# Fitting a helical minibinder to an SRPBCC family protein

The site on this SRPBCC family protein from Chloroflexota poses a mixed chemical problem. A helix exposes aliphatic and aromatic side chains right beside charged ones, and the neighboring loops are rich in carboxylates. A binder has to cover the nonpolar surface without stranding those charges or confronting them with like ones.

Target sequence: MPYTVEVTKTFNYPYIDVYKSLYLSVEAMKGKILVHDPDNQRFEAQMDKKLYGKYLGDRSRLEISFDTESEEQTALLITAYPVNPIGQKLMFGARKGVIPRVLEALQTEMESRLEKE

Starting binder, 74 residues: QQPPPPPRRRGRASRRRRRMRWLLRSFLRLLERYERNDDGGADAAREREILELFLRHNPPLRREYLRRLRRQQQ

Co-folded model of the target and the binder:
């Protein structure tokens, strides 16, 4: 897929803490949660075209799975790609740099929430 | 360096039980914190709601939580 990004993000916190942090962070970034499936360690969201009120470009779809093999460490495998306003994956014409900024902001949001615990 | 022996099936059920104990422990810790209402933070009510949603969408955890509650009533 031409614009798809796959990254792994590791947090030194238990699964439920990381899941909660992800959920709240997506909401704070004005994302829409599309799949909420903690039993199967799956989460899916569509992130907004704006980030903190500033226009970025295309909306982003995040497909997330969790590695929960450690009690105090949780890893996210994130597959991210741009979508059009009706949620279809873009195959051409995507604006550059949107996905990296979304993923960076998500990391910051989650770390901030996890540190308060 | 000698390669590790291949994994055996004897540990799979044990790993599942271990992970469930970890998950239940974490759930109860968060539940106790929010039921005491000590968090007072901007997200406190939403955090409790998300914890409830997590439980609702995790039937194995929900069963273990209910089993624990029944043992405590005895």

All the complexes here are models, and every outcome is predicted from them rather than measured. Each mutant is compared with the parent, the best design up to that point. Edits always refer to the binder.

## E47R and L51T

The predicted effect of E47R with L51T is strongly negative. In the parent's second helix, E47 forms a salt bridge with target K20, and L51 rests against target I16. The mutant cannot be placed reliably, perhaps because arginine would repel the lysine while threonine offers less nonpolar surface.

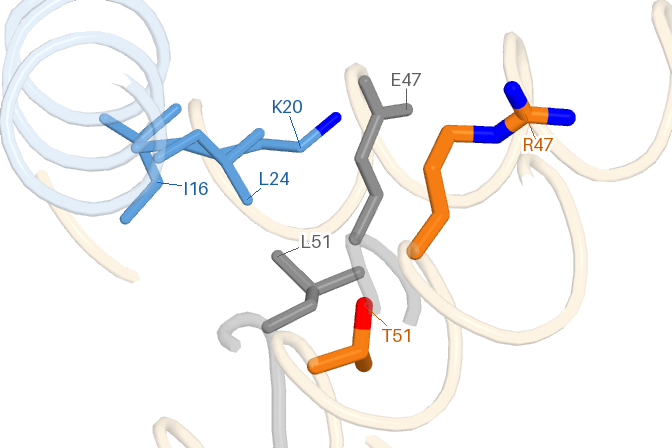
E47R and L51T near target I16, K20 and L24, with old side chains gray, new ones orange and target residues blue. Here and below, any dashes link polar atoms that lie close in one sampled model; only those that persist from model to model count as bonds in the text.

## S26A and N58A

S26A and N58A together bring a large predicted loss. S26 only grazes target P14, I16 and D17, while N58, just past the second helix, lies against target D39. Both edits remove small polar groups, but with no dependable model of the mutant, these modest contacts hardly explain the loss.

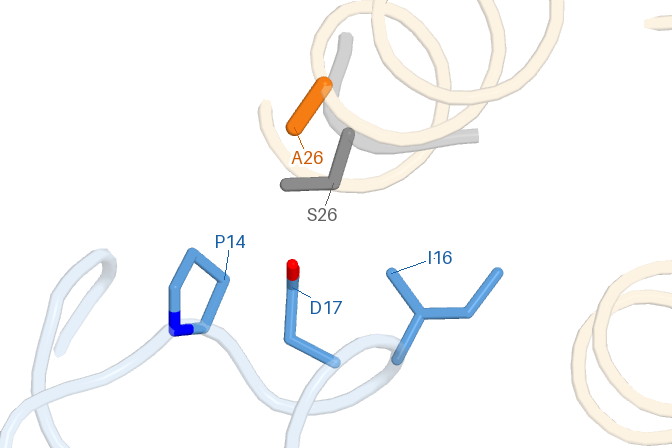
S26A, overlaid on the parent's pose, beside target P14, I16 and D17.

## F27W and F54I

With F27W and F54I, computed binding goes down sharply. F27 in the first helix touches target I16, and F54 covers target Y15, I16, Y19 and P38. One side chain grows as the other shrinks, and either could upset the fit. No convincing arrangement emerges.

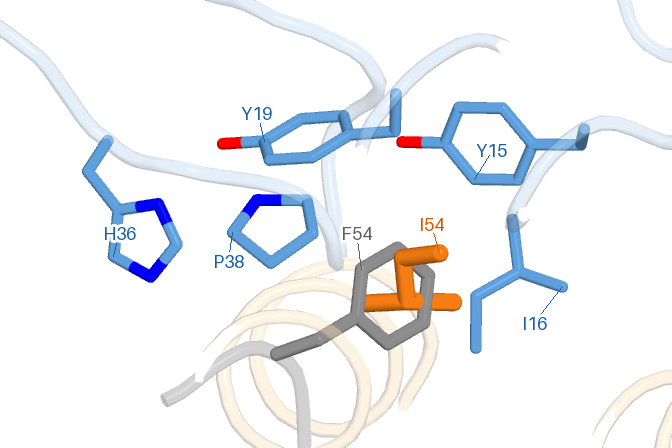
F54I, overlaid on the parent's pose, among target Y15, I16, Y19, H36 and P38.

## L53H and H57L

The calculation heavily disfavors L53H with H57L. Both parent residues lean on target H36, and H57 also meets target P38 and makes a main-chain hydrogen bond to target D39. Swapping the polar and nonpolar groups may mismatch this edge of the site, though the mutant's position is too uncertain to tell.

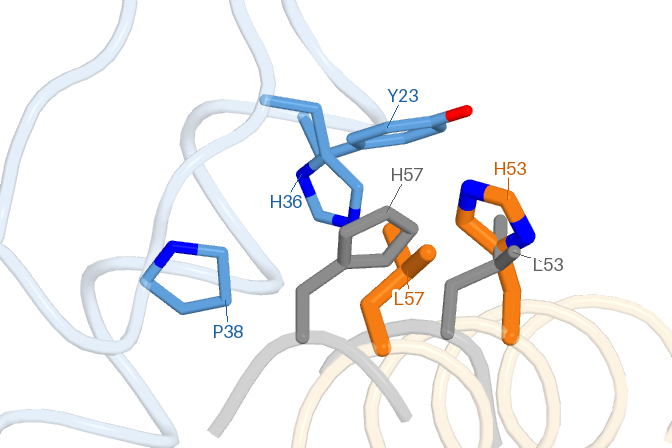
L53H and H57L near target Y23, H36 and P38.

## L23Q and H57Q

L23Q with H57Q gives a predicted gain and becomes the parent. L23 only brushed the target, whereas Q23 settles against target Y15. Q57 keeps contact with target H36 and P38 without the main-chain bond, and binder R19 now reaches target T68. Glutamine can pack with its methylenes while leaving its amide in water, which may suit both positions.

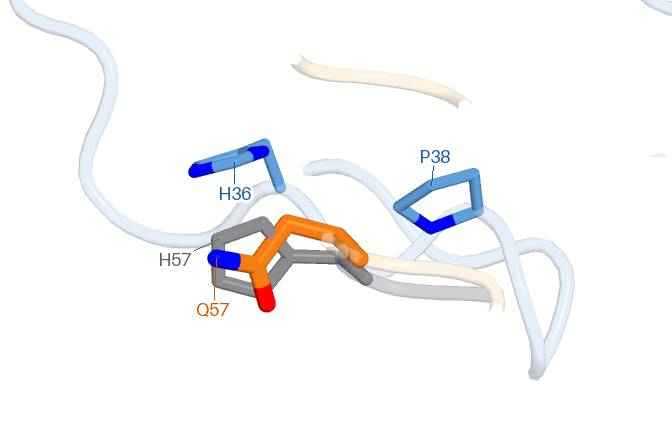
H57Q beside target H36 and P38.

## W22H and Q57M

The mutant carrying W22H and Q57M is inferior by the score. W22 had spread its indole over target E69, S70 and E71, and Q57 had met target H36 and P38. The binder now sits differently, and neither replacement holds a lasting contact. Histidine may be too small to cover that loop, but the methionine could also be responsible.

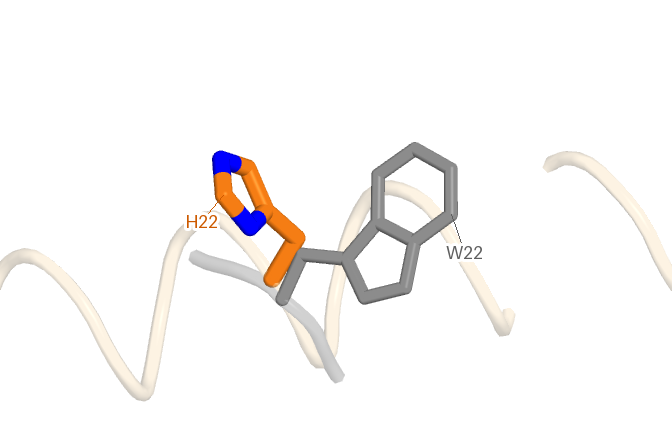
W22H, with the parent overlaid on the mutant's pose and no target residue near enough to draw.

## F54S and P60I

Computed binding falls steeply with F54S and P60I. Serine would leave the patch around target Y19 and P38 largely uncovered, and isoleucine replaces a proline that starts the third helix against target D39. Lost nonpolar packing is a plausible cause, although the model finds no trustworthy placement.

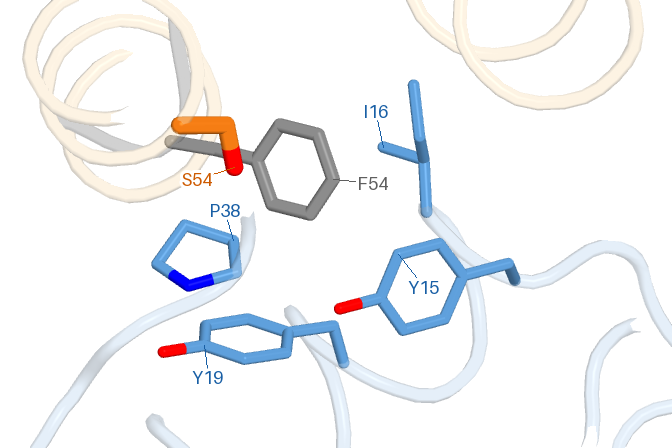
F54S, overlaid on the parent's pose, facing target Y15, I16, Y19 and P38.

## F27N, R29K, L30E and F54M

Combining F27N, R29K, L30E and F54M produces a large predicted loss. In the parent, F27 skims target I16, R29 pairs with target D17, L30 covers both, and F54 fills the aromatic patch. The mutant has no settled position. Lysine and methionine roughly preserve the chemistry, so a glutamate beside target D17 is the more obvious suspect.

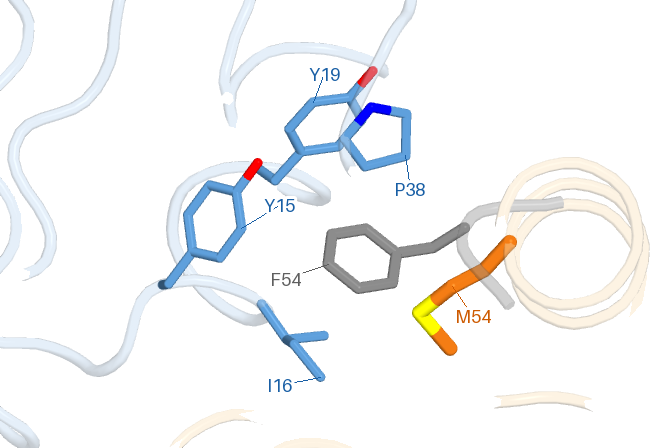
F54M, overlaid on the parent's pose, near target Y15, I16, Y19 and P38.

## L30E, E47R, I50V and P60A

The set L30E, E47R, I50V and P60A is far inferior by the score, and its docking is unresolved. It would put an acid near target D17 and a base near target K20, while trimming side chains that meet target Y23, L24 and D39. Charge repulsion could well dominate, but no edit is isolated.

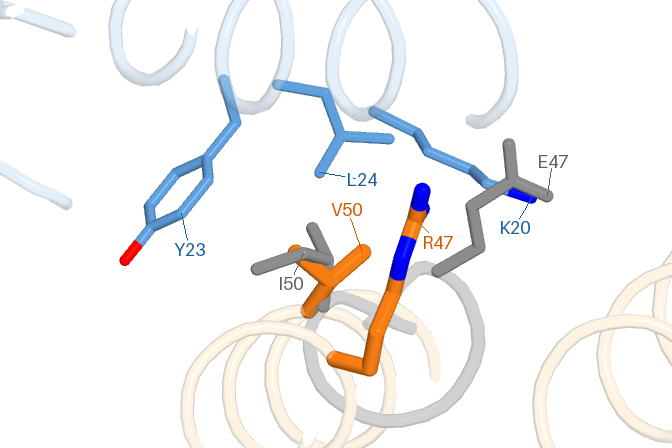
I50V and E47R near target K20, Y23 and L24.

## F54I and N58M

F54I paired with N58M is favored by the calculation, and both edits are carried forward. I54 keeps target Y19 and P38 and adds K20, giving up Y15 and I16. M58 retains target D39 and extends to P38 and I16, apparently covering ground the phenyl ring vacates. Binder Q23 and S26 also close on target I16, while binder L30 leaves it and P60 leaves target D39. The earlier loss with F54I thus probably reflects its context, including F27W and the absence of this methionine.

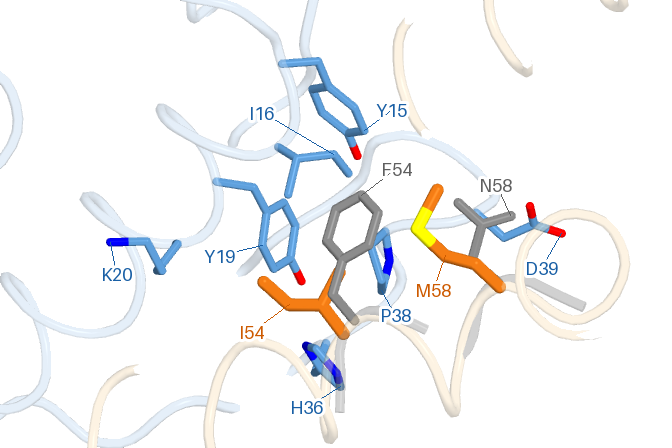
F54I and N58M among target Y15, I16, Y19, K20, P38 and D39.

## E47R and L51V

For E47R with L51V, the predicted effect is severely negative. R47 loses the salt bridge to target K20 and the contact with target L24, merely grazing target E117. V51 no longer reaches target K20, and binder R29 trades target D17 for E72. Every mutant containing E47R has fared badly, which suggests that an acid belongs here, though the edit never comes alone.

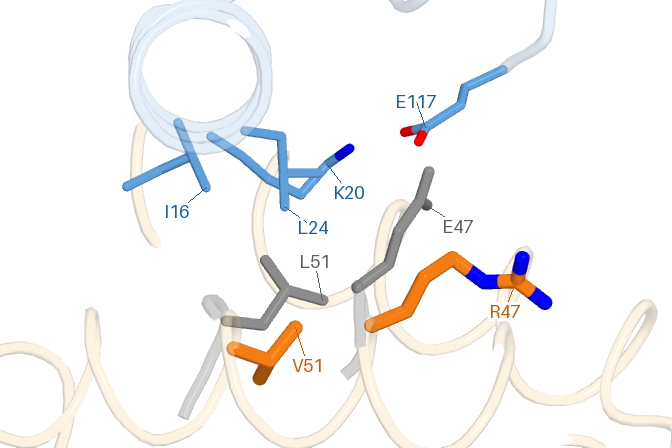
E47R and L51V near target I16, K20, L24 and E117.

## R9P and I50V

R9P and I50V leave computed binding essentially unchanged, so the parent stays. Position 9 lies in a loop away from the interface. V50, one carbon smaller than isoleucine, still fits against target K20, Y23 and L24.

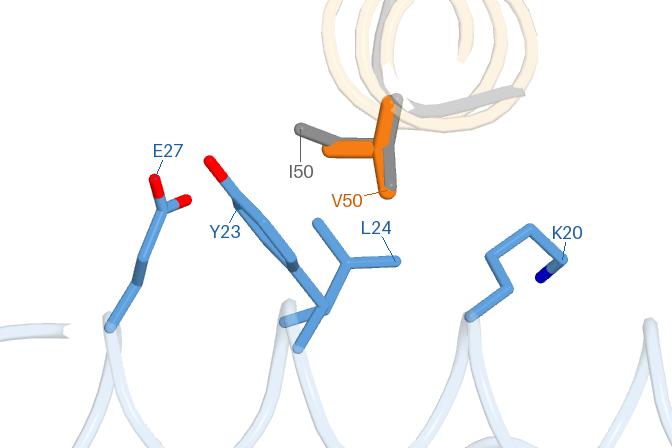
I50V beside target K20, Y23, L24 and E27.

## R48Y and I50V

The predicted effect of R48Y with I50V is neutral, and neither is adopted. Position 48 engages the target with neither side chain, and valine again preserves the contacts at 50. That spot seems content with either branched residue.

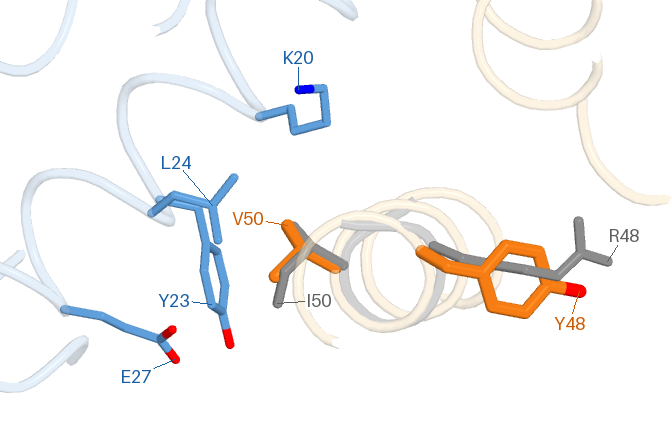
I50V and R48Y, with target K20, Y23, L24 and E27.

## R19L, L31M, R33D and I50V

The mutant with R19L, L31M, R33D and I50V is superior by the score and becomes the parent. L19 gives up a hydrogen bond to target T68 and a salt bridge to target E69. D33 loses a faint contact with target E117, position 31 remains off the interface, and V50 packs as before. Binder L30 shifts from target K20 back to I16. These contacts do not clearly explain the gain, and valine has so far looked neutral.

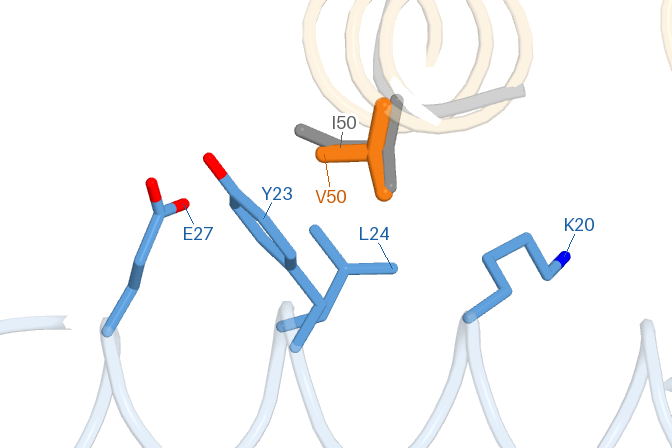
I50V against target K20, Y23, L24 and E27.

## R15F, S26A, E32T and Q57K

Together, R15F, S26A, E32T and Q57K yield no appreciable predicted gain or loss, and the parent is retained. Position 15 still just skims target T68, and 32 makes no contact. A26 forfeits a hydrogen bond to target D17 but nestles against target P14 and I16, while K57 meets target H36 and P38 as glutamine did. Tolerance of alanine here points back to N58A in the earlier pair, although the parent has changed.

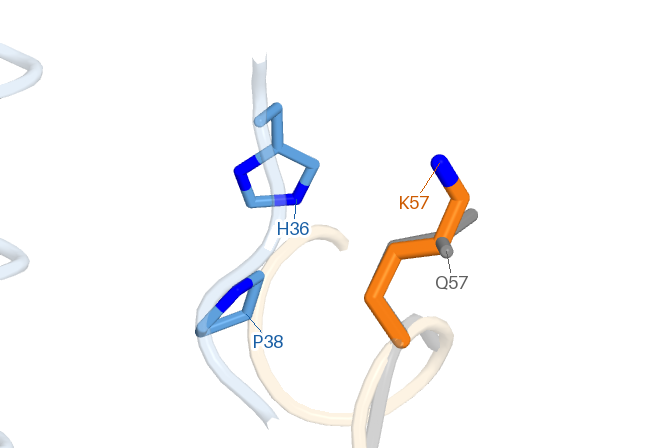
Q57K beside target H36 and P38.

## R29H, L30E, R46L and Q57H

R29H, L30E, R46L and Q57H send computed binding far down. H29 loses the salt bridge to target D17, and L46 exchanges the one to target E27 for contact with target L24. E30 pairs with target K20 but leaves I16 and sits close to the target acids D17 and E117. H57 keeps the glutamine's contacts. One new ion pair probably cannot offset two lost ones and the added repulsion.

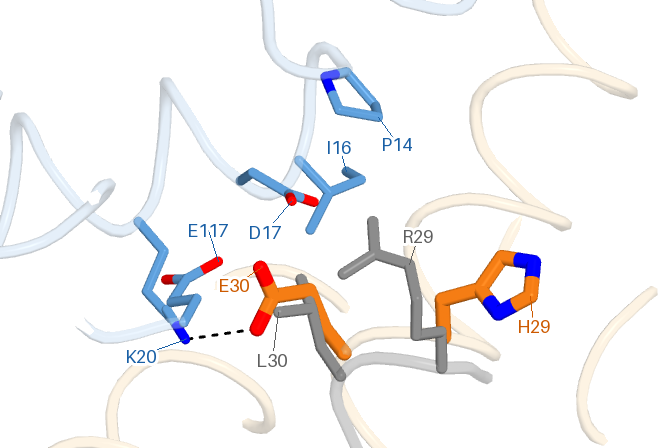
L30E and R29H near target P14, I16, D17, K20 and E117.

## Q23R, S26Y, L30S and M58Q

The calculation strongly disfavors Q23R, S26Y, L30S and M58Q in combination. R23 gains a hydrogen bond to target T68, Y26 bonds to target D17, Q58 keeps target P38 and D39, and S30 loses touch altogether. All four positions abandon target I16, and binder R25 loses its salt bridge to target E71. Polar contacts appear to be poor compensation for uncovering that isoleucine.

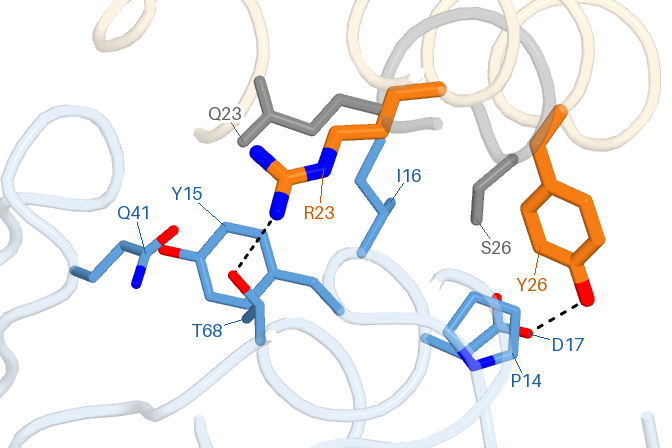
Q23R and S26Y near target P14, Y15, I16, D17, Q41 and T68.

## What the predictions favor

The best design carries R19L, L23Q, L31M, R33D, I50V, F54I, H57Q and N58M. Its predicted binding is far better than the starting design's, and its interface is modeled with confidence.

Final binder: QQPPPPPRRRGRASRRRRLMRWQLRSFLRLMEDYERNDDGGADAAREREVLELILRQMPPLRREYLRRLRRQQQ

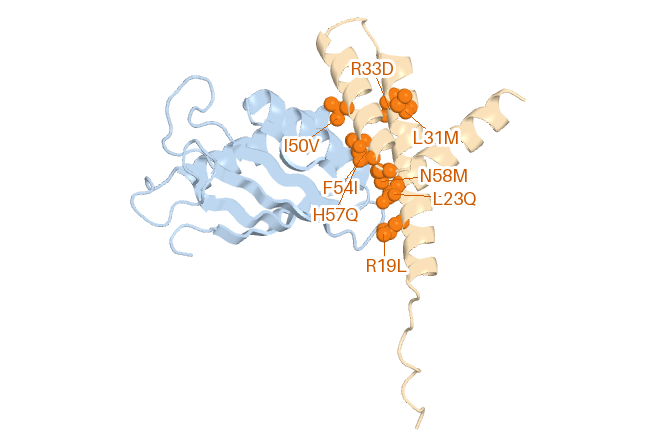
The final complex, with the target pale blue, the binder pale orange and side chains that differ from the start as orange spheres.

Because edits came in groups, individual preferences remain inferences. The predictions favor enclosing target I16 with binder Q23, a small residue at 26, leucine at 30 and methionine at 58. Along the second helix, they favor valine or isoleucine at 50 against target Y23 and L24, leucine at 51, and isoleucine at 54, partnered by M58, against target Y19 and P38. Binder L53 and a long polar residue at 57, glutamine or lysine, line the edge by target H36.

Around this core, the favored binder lays W22 over the target's E69 to E71 loop and matches charges: binder R25 to target E71, R29 to D17, R46 to E27, and E47 to K20. The changes to avoid are those found in mutants with large predicted losses, especially arginine at 47, glutamate at 30, serine at 54, and combinations that leave target I16 exposed.